Student: What surface does this minibinder cover on its target, a pyridoxamine 5'-phosphate oxidase N-terminal domain-containing protein from Bacillales?

The target sequence is: MSEVVTQLSDSLYSLLQSETYVLLNTVDQESGGPTSSAISWVYAVDPSKLRLALDHRSRLVGNLKANPRATVTVFGQDTIYAINGRASVVQDPLDGVPFNMCCFDIQIDAVRNALFYGAQLVSPPEYAKVYDQRAADMLDRQVFEAMKKA

The 67-residue starting design is: QTLADFPPEAVEALRQRWINFIAELKRNGGFGNPDLPEDQTEMTDEERENVEEAADEFALEELLAAQ

Predicted starting complex, target first:
Amino acid sequence: MSEVVTQLSDSLYSLLQSETYVLLNTVDQESGGPTSSAISWVYAVDPSKLRLALDHRSRLVGNLKANPRATVTVFGQDTIYAINGRASVVQDPLDGVPFNMCCFDIQIDAVRNALFYGAQLVSPPEYAKVYDQRAADMLDRQVFEAMKKA
Amino acid sequence: QTLADFPPEAVEALRQRWINFIAELKRNGGFGNPDLPEDQTEMTDEERENVEEAADEFALEELLAAQ
């Protein structure tokens, strides 16, 4: 018999300690359907909790406030993880950032391998910043530092 | 070192680079998704003040890195 995994493995926790992009899946407030959006201001506070920051205007903020159920999809080294949990506001607005953001925790209630049996992820997708890289890096530092202080 | 130790025109150019970067990001998507309302692309007065405060920090960091 198997039990629901409710904590991040050491490797998944470590991956979520540095900037990486993930997909955030929410329930759309208007349609009631699933949404999928890529975000990068996310990290694991501890093995059972994620923290993320979103622009206050984002539909994701409204979605999470209306229905806190969310999935965070992470592309790992050789597989795909689905992290299910419930969102709650930590700080709104988030202090110490240059524009209004809402900061959420996601309390993890399941961590699943989302890749079908018999397959292995060979090359996780990568992205590149296509704007002012040094300004972007400073903004990233500001957002992550603000989340850690929240 | 402080910003007063550097040419004012260089300081201002770097400050504007940061301000322009944040303004462009705000207009075009914010934190990584296309679901932002098209009619709320301007910074609030509070946001503008915060952006201005960080502009000094950015300019100093860039000037020190260039030495």
């Amino acid at each position: 018999m198997s039990e629901v995994v409710t904590q991040l493995s050491d490797s998944l926790y470590s991956l979520l300690q540095s900037e990486t992009y993930v997909l955030l899946n929410t329930v759309d407030q208007e349609s009631g359907g699933p949404t999928s959006s890529a975000i990068s201001w996310v990290y694991a506070v501890d093995p059972s909790k994620l923290r993320l920051a979103l622009d206050h205007r984002s539909r994701l903020v409204g979605n999470l406030k209306a229905n806190p159920r969310a999935t965070v999809t992470v592309f790992g080294q050789d597989t795909i993880y689905a992290i299910n949990g419930r969102a709650s506001v930590v700080q709104d607005p988030l202090d110490g950032v240059p524009f209004n953001m809402c900061c959420f925790d996601i309390q993890i209630d399941a961590v699943r391998n989302a890749l079908f049996y018999g397959a292995q992820l060979v090359s996780p997708p990568e992205y590149a910043k296509v704007y002012d890289q040094r300004a972007a890096d400073m903004l990233d530092r500001q957002v992550f530092e603000a989340m850690k202080k929240a | 070192q402080t910003l007063a130790d550097f040419p004012p025109e260089a300081v201002e150019a770097l400050r504007q680079r940061w301000i322009n970067f944040i303004a462009e990001l705000k207009r075009n998507g914010g934190f990584g998704n296309p679901d932002l309302p098209e009619d709320q692309t301007e910074m609030t007065d509070e946001e503008r003040e915060n952006v201005e405060e960080a502009a000094d920090e950015f300019a100093l960091e860039e000037l020190l890195a260039a030495q």

Tutor: The binder's two helices lie against the target helix carrying A135, M138 and L139 and the target loop from P98 to N100. The loop between the binder's helices reaches target S40, W41 and the stretch from D55 to R59. All the structures and binding outcomes here are computed, and none is measured.

Student: The first round is F31H+F58N. Binder F31 rests on target S40 and W41, and F58 on target A135 and M138. What happens?

Tutor: Predicted affinity decreases sharply. H31 touches target W41 and K129 and hydrogen-bonds to D140, while N58 keeps target M138 and hydrogen-bonds to Q142. The new bonds probably cannot repay the lost hydrophobic packing, though either replacement could be responsible.

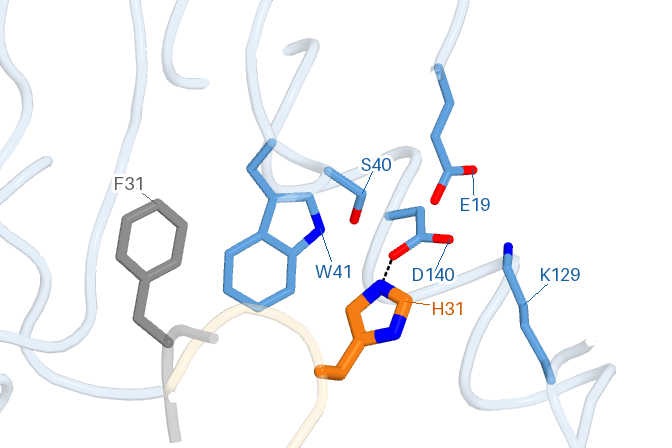
F31H is shown near target S40, W41, K129 and D140, with the old binder overlaid on the new pose, the old side chain gray, the new one orange and target residues blue. Throughout, dashed lines are the polar contacts of just the one model drawn; the text counts only contacts that most of the models share.

Student: What about F21Q+F31L? F21, in the first helix, lies against target Y131, D132, A135, A136 and L139.

Tutor: This is a poorer predicted binder than the start. Q21 retains only target D132 and A135, and L31 just grazes the target. Glutamine plausibly suits that largely nonpolar patch less well than an aromatic ring.

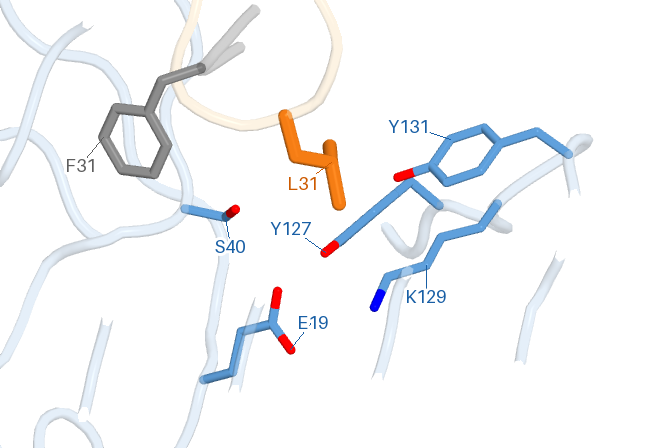
F31L is overlaid near target S40, Y127 and K129.

Student: And F31L+D35L, where loop residue D35 leans on target R59?

Tutor: Predicted affinity holds about level, so the start stays. L31 touches target K129, and L35 takes over binder L36's contacts with target D55, R57 and S58. That looks more like an exchange than a gain.

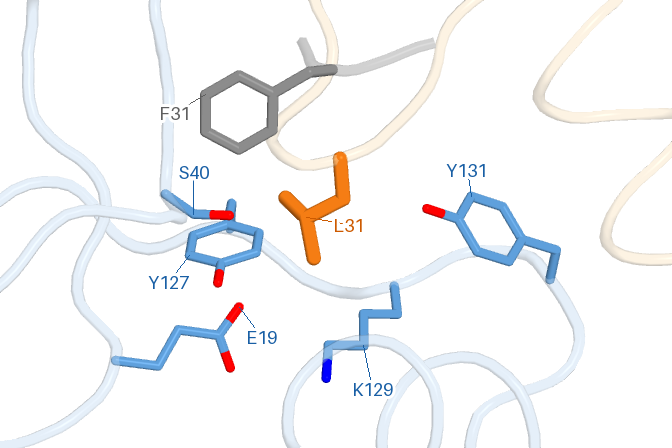
F31L is overlaid beside target E19, S40 and K129.

Student: Binder K26 touches target R57 and hydrogen-bonds to it through the backbone, although both are positive. How does K26F fare?

Tutor: It is predicted to bind about as tightly as the start. F26 sits against target R57 and F99. Relief from charge repulsion may be offset by the lost hydrogen bond.

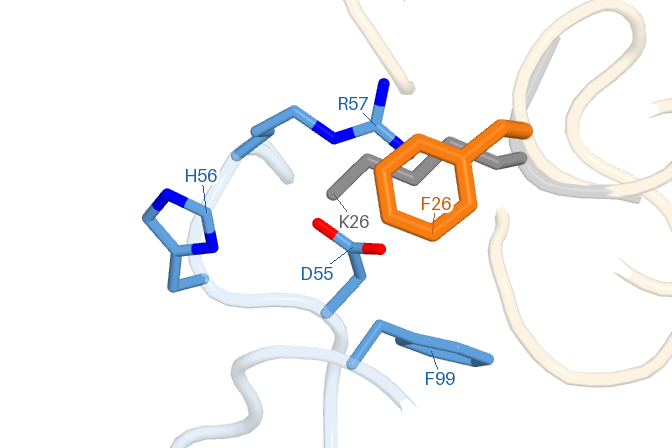
K26F is shown with target D55, R57 and F99.

Student: N33F+Q40E changes the loop. N33 has no steady partner, and Q40 touches and hydrogen-bonds to target R57. What follows?

Tutor: Predicted binding is essentially unchanged, and neither replacement is kept. F33 reaches target D55 and F99, but E40 loses the bond to target R57, and binder E47 loses its bond to target N100. Gains and losses may cancel.

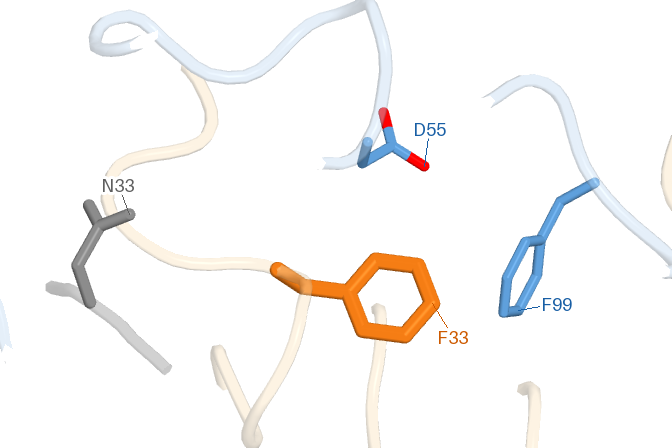
N33F is overlaid near target D55 and F99.

Student: What of I22A+F31P? I22, in the first helix, contacts target F99 and L139, and F31 still rests on target S40 and W41.

Tutor: The pair is predicted to boost binding, giving the best design so far. A22 keeps only target F99. P31 touches target W41 and forms a backbone hydrogen bond with S40. Binder G32 gains a backbone bond and K26 a salt bridge, both with target D55, and P34 reaches target L60. Proline may favor a loop shape that fits here, but its effect cannot be separated from alanine's.

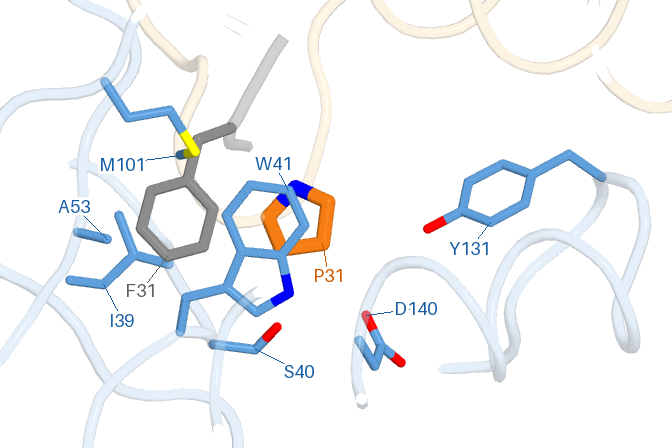
F31P is shown with target I39, S40 and W41.

Student: With both carried forward, what does E47Q do? E47, in the second helix, contacts target F99 and N100, hydrogen-bonds to the N100 backbone, and lies near negative D55.

Tutor: It is predicted to bind far more weakly. Q47 only brushes target P98 and N100, and binder K26 loses its salt bridge. The charged carboxylate is probably a better acceptor for that backbone bond than a neutral amide.

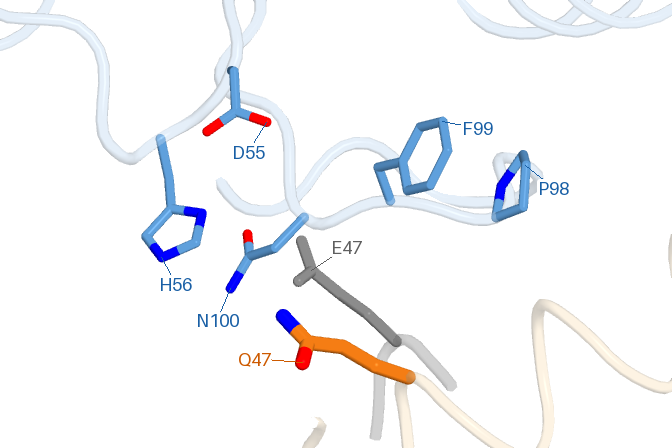
E47Q appears beside target P98, F99 and N100.

Student: Loop residue M43 hardly reaches target F99. Does M43L matter?

Tutor: Predicted affinity scarcely moves, so methionine stays. L43 settles against target F99, while binder P34 leaves target L60, perhaps an even trade.

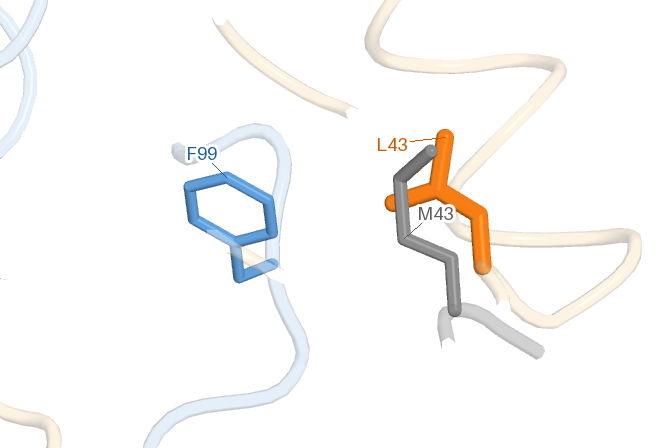
M43L is shown beside target F99.

Student: How about K26Q+P34H? K26 pairs with target D55 and touches R57 and F99. P34 contacts target S37, I39 and L60, with a backbone bond to S58.

Tutor: Predicted affinity decreases. Q26 has a backbone bond to target R57 but no salt bridge. H34 keeps target S37 and bonds to the A38 backbone, but leaves I39 and L60. Either the lost charge pair or the lost nonpolar fit could explain it.

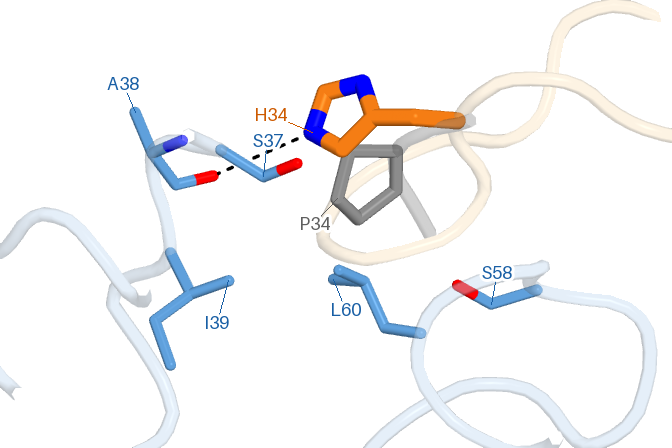
P34H appears with target S37, A38, I39 and L60.

Student: R17 forms a salt bridge with target D132, and E47 holds the target N100 backbone. What comes of R17K+E47D, which preserves both charges?

Tutor: It is predicted to diminish binding. K17 keeps the bridge, but D47 has no steady contact. Aspartate is one carbon shorter, so reach probably matters as well as charge.

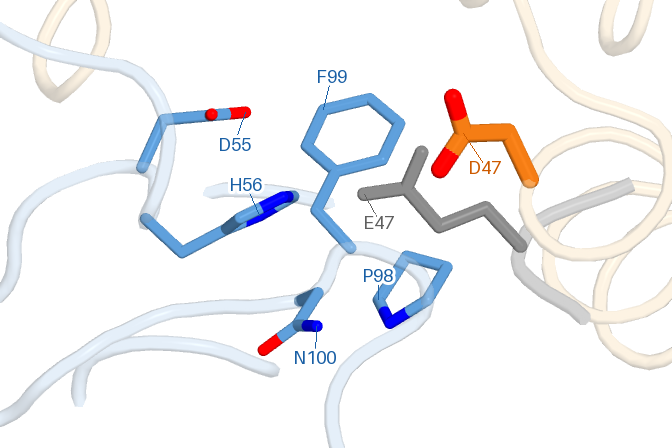
E47D is shown near target F99 and N100.

Student: And R17H+E62Y? R17 pairs with target D132, and E62, in the second helix, with target R134.

Tutor: That is a much poorer predicted binder. H17 hydrogen-bonds to target D132 and Y62 lies against target R134, but both salt bridges disappear. This edge of the site seems to need complementary charges, though the cost of each replacement is unknown.

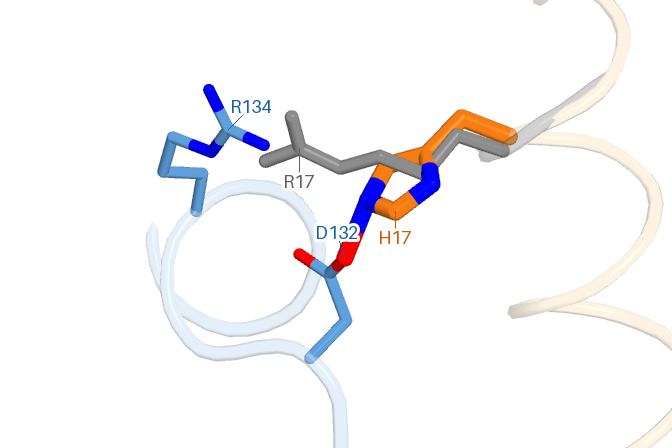
R17H appears beside target D132 and R134.

Student: F58 now lies across target R134, A135 and M138. What does F58I do alone?

Tutor: Predicted affinity decreases greatly. I58 reaches only target M138. Isoleucine is hydrophobic too, but its smaller, branched side chain probably cannot cover the helix face as a flat ring does.

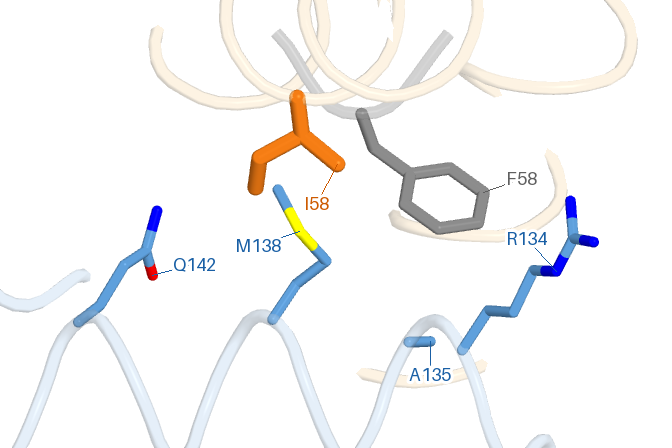
F58I is shown with target R134, A135 and M138.

Student: What about A22V+G32Y? A22 touches target F99, and G32 shares a backbone hydrogen bond with target D55.

Tutor: The variant is predicted to bind much more weakly. V22 keeps target F99 and Y32 finds target W41, but the backbone bonds at binder positions 31 and 32 vanish, along with K26's salt bridge. The loop may need glycine's small size or backbone freedom, although valine could contribute.

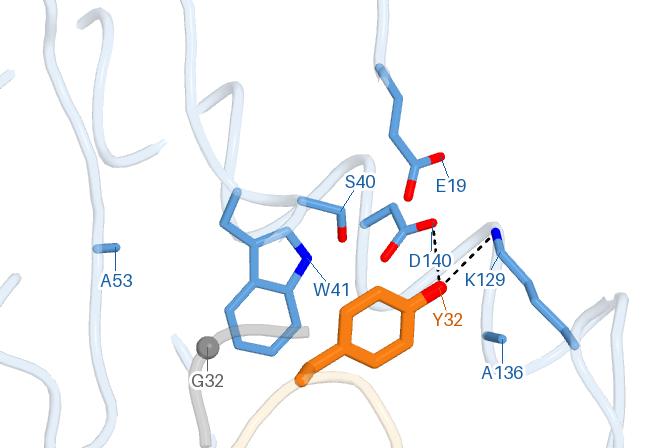
G32Y appears among target S40, W41 and A53.

Student: In K26W+A54H, the lysine contacts target D55, R57 and F99, while A54, in the second helix, skims target M138 and Q142. What results?

Tutor: Predicted binding roughly matches the best design so far, which stays. W26 lies against target R57 and F99, and H54 against target V97, P98 and Q142. The added packing may balance the loss of the salt bridge and of binder E47's hydrogen bond.

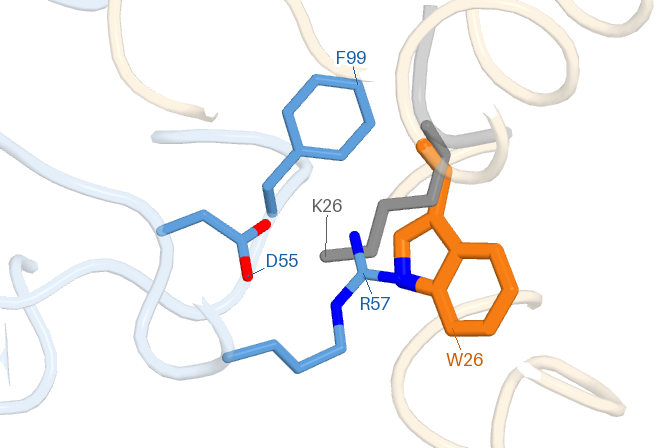
K26W is shown with target D55, R57 and F99.

Student: Loop residue T41 only grazes target R57. What does T41D bring?

Tutor: Predicted affinity is about the same, and threonine stays. D41 makes a backbone bond to target R57, and binder D35 gains one to target R59. The contacts do not explain why these bring no benefit.

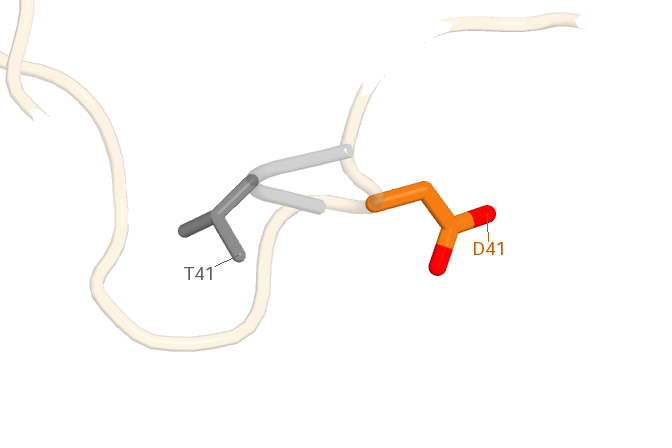
T41D is overlaid with no target residue close enough to draw.

Student: How does F58W+E62Q fare, given F58's spread over target R134, A135 and M138, and E62's salt bridge to that arginine?

Tutor: It is a poorer predicted binder. W58 keeps those partners and hydrogen-bonds to the target R134 backbone, while Q62 trades the salt bridge for a hydrogen bond. The lost charge is a plausible cause, but tryptophan's bulk is not ruled out.

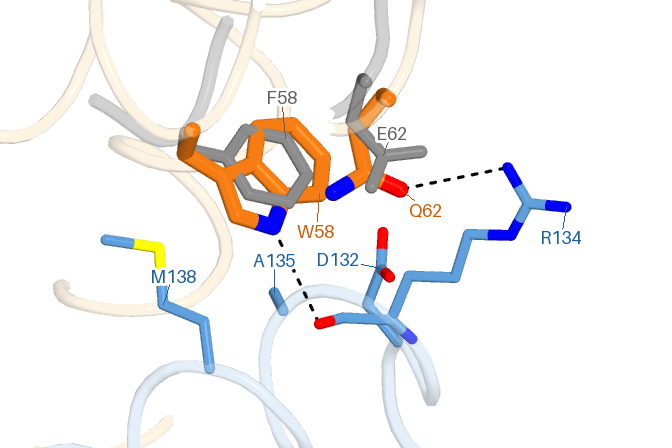
F58W+E62Q appears with target R134, A135 and M138.

Student: What if E47Y puts a ring where glutamate contacts target F99 and bonds to N100?

Tutor: It is predicted to diminish binding. Y47 touches both residues without the hydrogen bond, and binder K26 loses its bridge to target D55. Packing here apparently cannot stand in for those polar contacts.

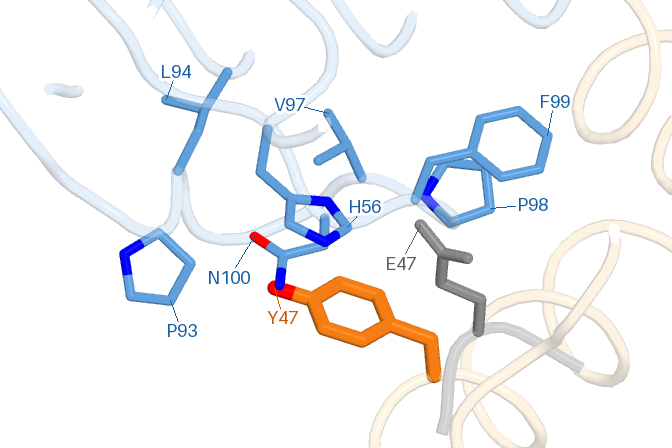
E47Y is shown near target P98, F99 and N100.

Student: In the best design so far, N33 touches target D55. What does N33F do there?

Tutor: Predicted affinity increases greatly, and the replacement is kept. F33 nestles against target W41, D55 and F99, and binder P34 gains target L54, although P31 loses its bond to target S40. The ring probably helps by joining two target aromatics. In N33F+Q40E it does not reach W41 and the pair is neutral, so the benefit may depend on I22A+F31P, or Q40E may mask it.

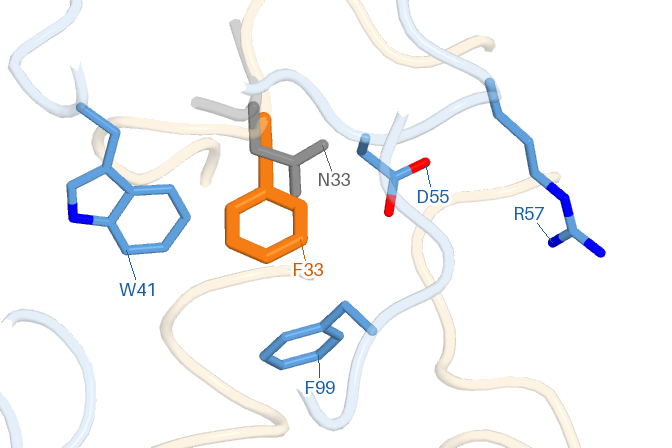
N33F appears with target W41, D55, R57 and F99.

Student: Which design is best overall?

Tutor: The one carrying I22A+F31P+N33F. It is a far better predicted binder than the start, and its interface is modelled with confidence.

Its sequence is: QTLADFPPEAVEALRQRWINFAAELKRNGGPGFPDLPEDQTEMTDEERENVEEAADEFALEELLAAQ

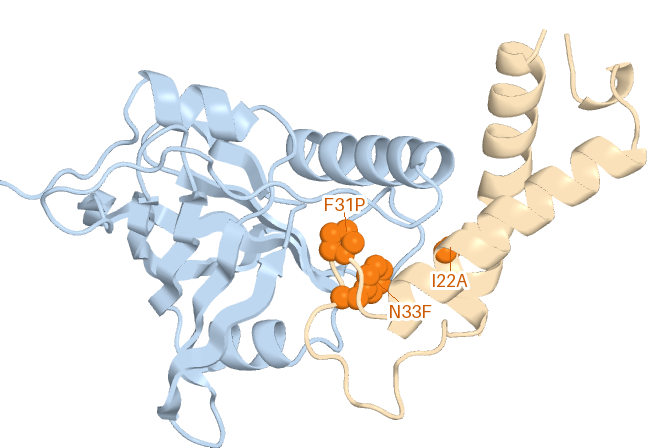
The final complex shows the target in pale blue and the binder in pale orange, with I22A, F31P and N33F as orange spheres.

Student: What does this target want from a binder?

Tutor: The predictions favor a closely fitting binder loop, with F33 between target W41 and F99, G32 bonding to the target D55 backbone, and prolines at 31 and 34. Only F33 is supported by a single replacement. The others, like the small A22 in the first helix, are judged from pairs.

Against the target helix bearing A135, M138 and L139, they favor aromatic rings, most clearly binder F58 and probably F21. Binder W18 also sits there but is never varied. Around that patch they favor charge pairs, binder R17 with target D132 and binder E62 with target R134. At binder position 47, glutamate appears to offer both the length and the charge for the target N100 backbone. Binder positions 26, 41 and 43 look more tolerant.

The changes to avoid, by these predictions, are shrinking the helical rings, crowding position 32, removing the outer salt bridges, and shortening or neutralizing E47. An extra hydrogen bond or contact is not enough if it costs the packing or charge pairing already there.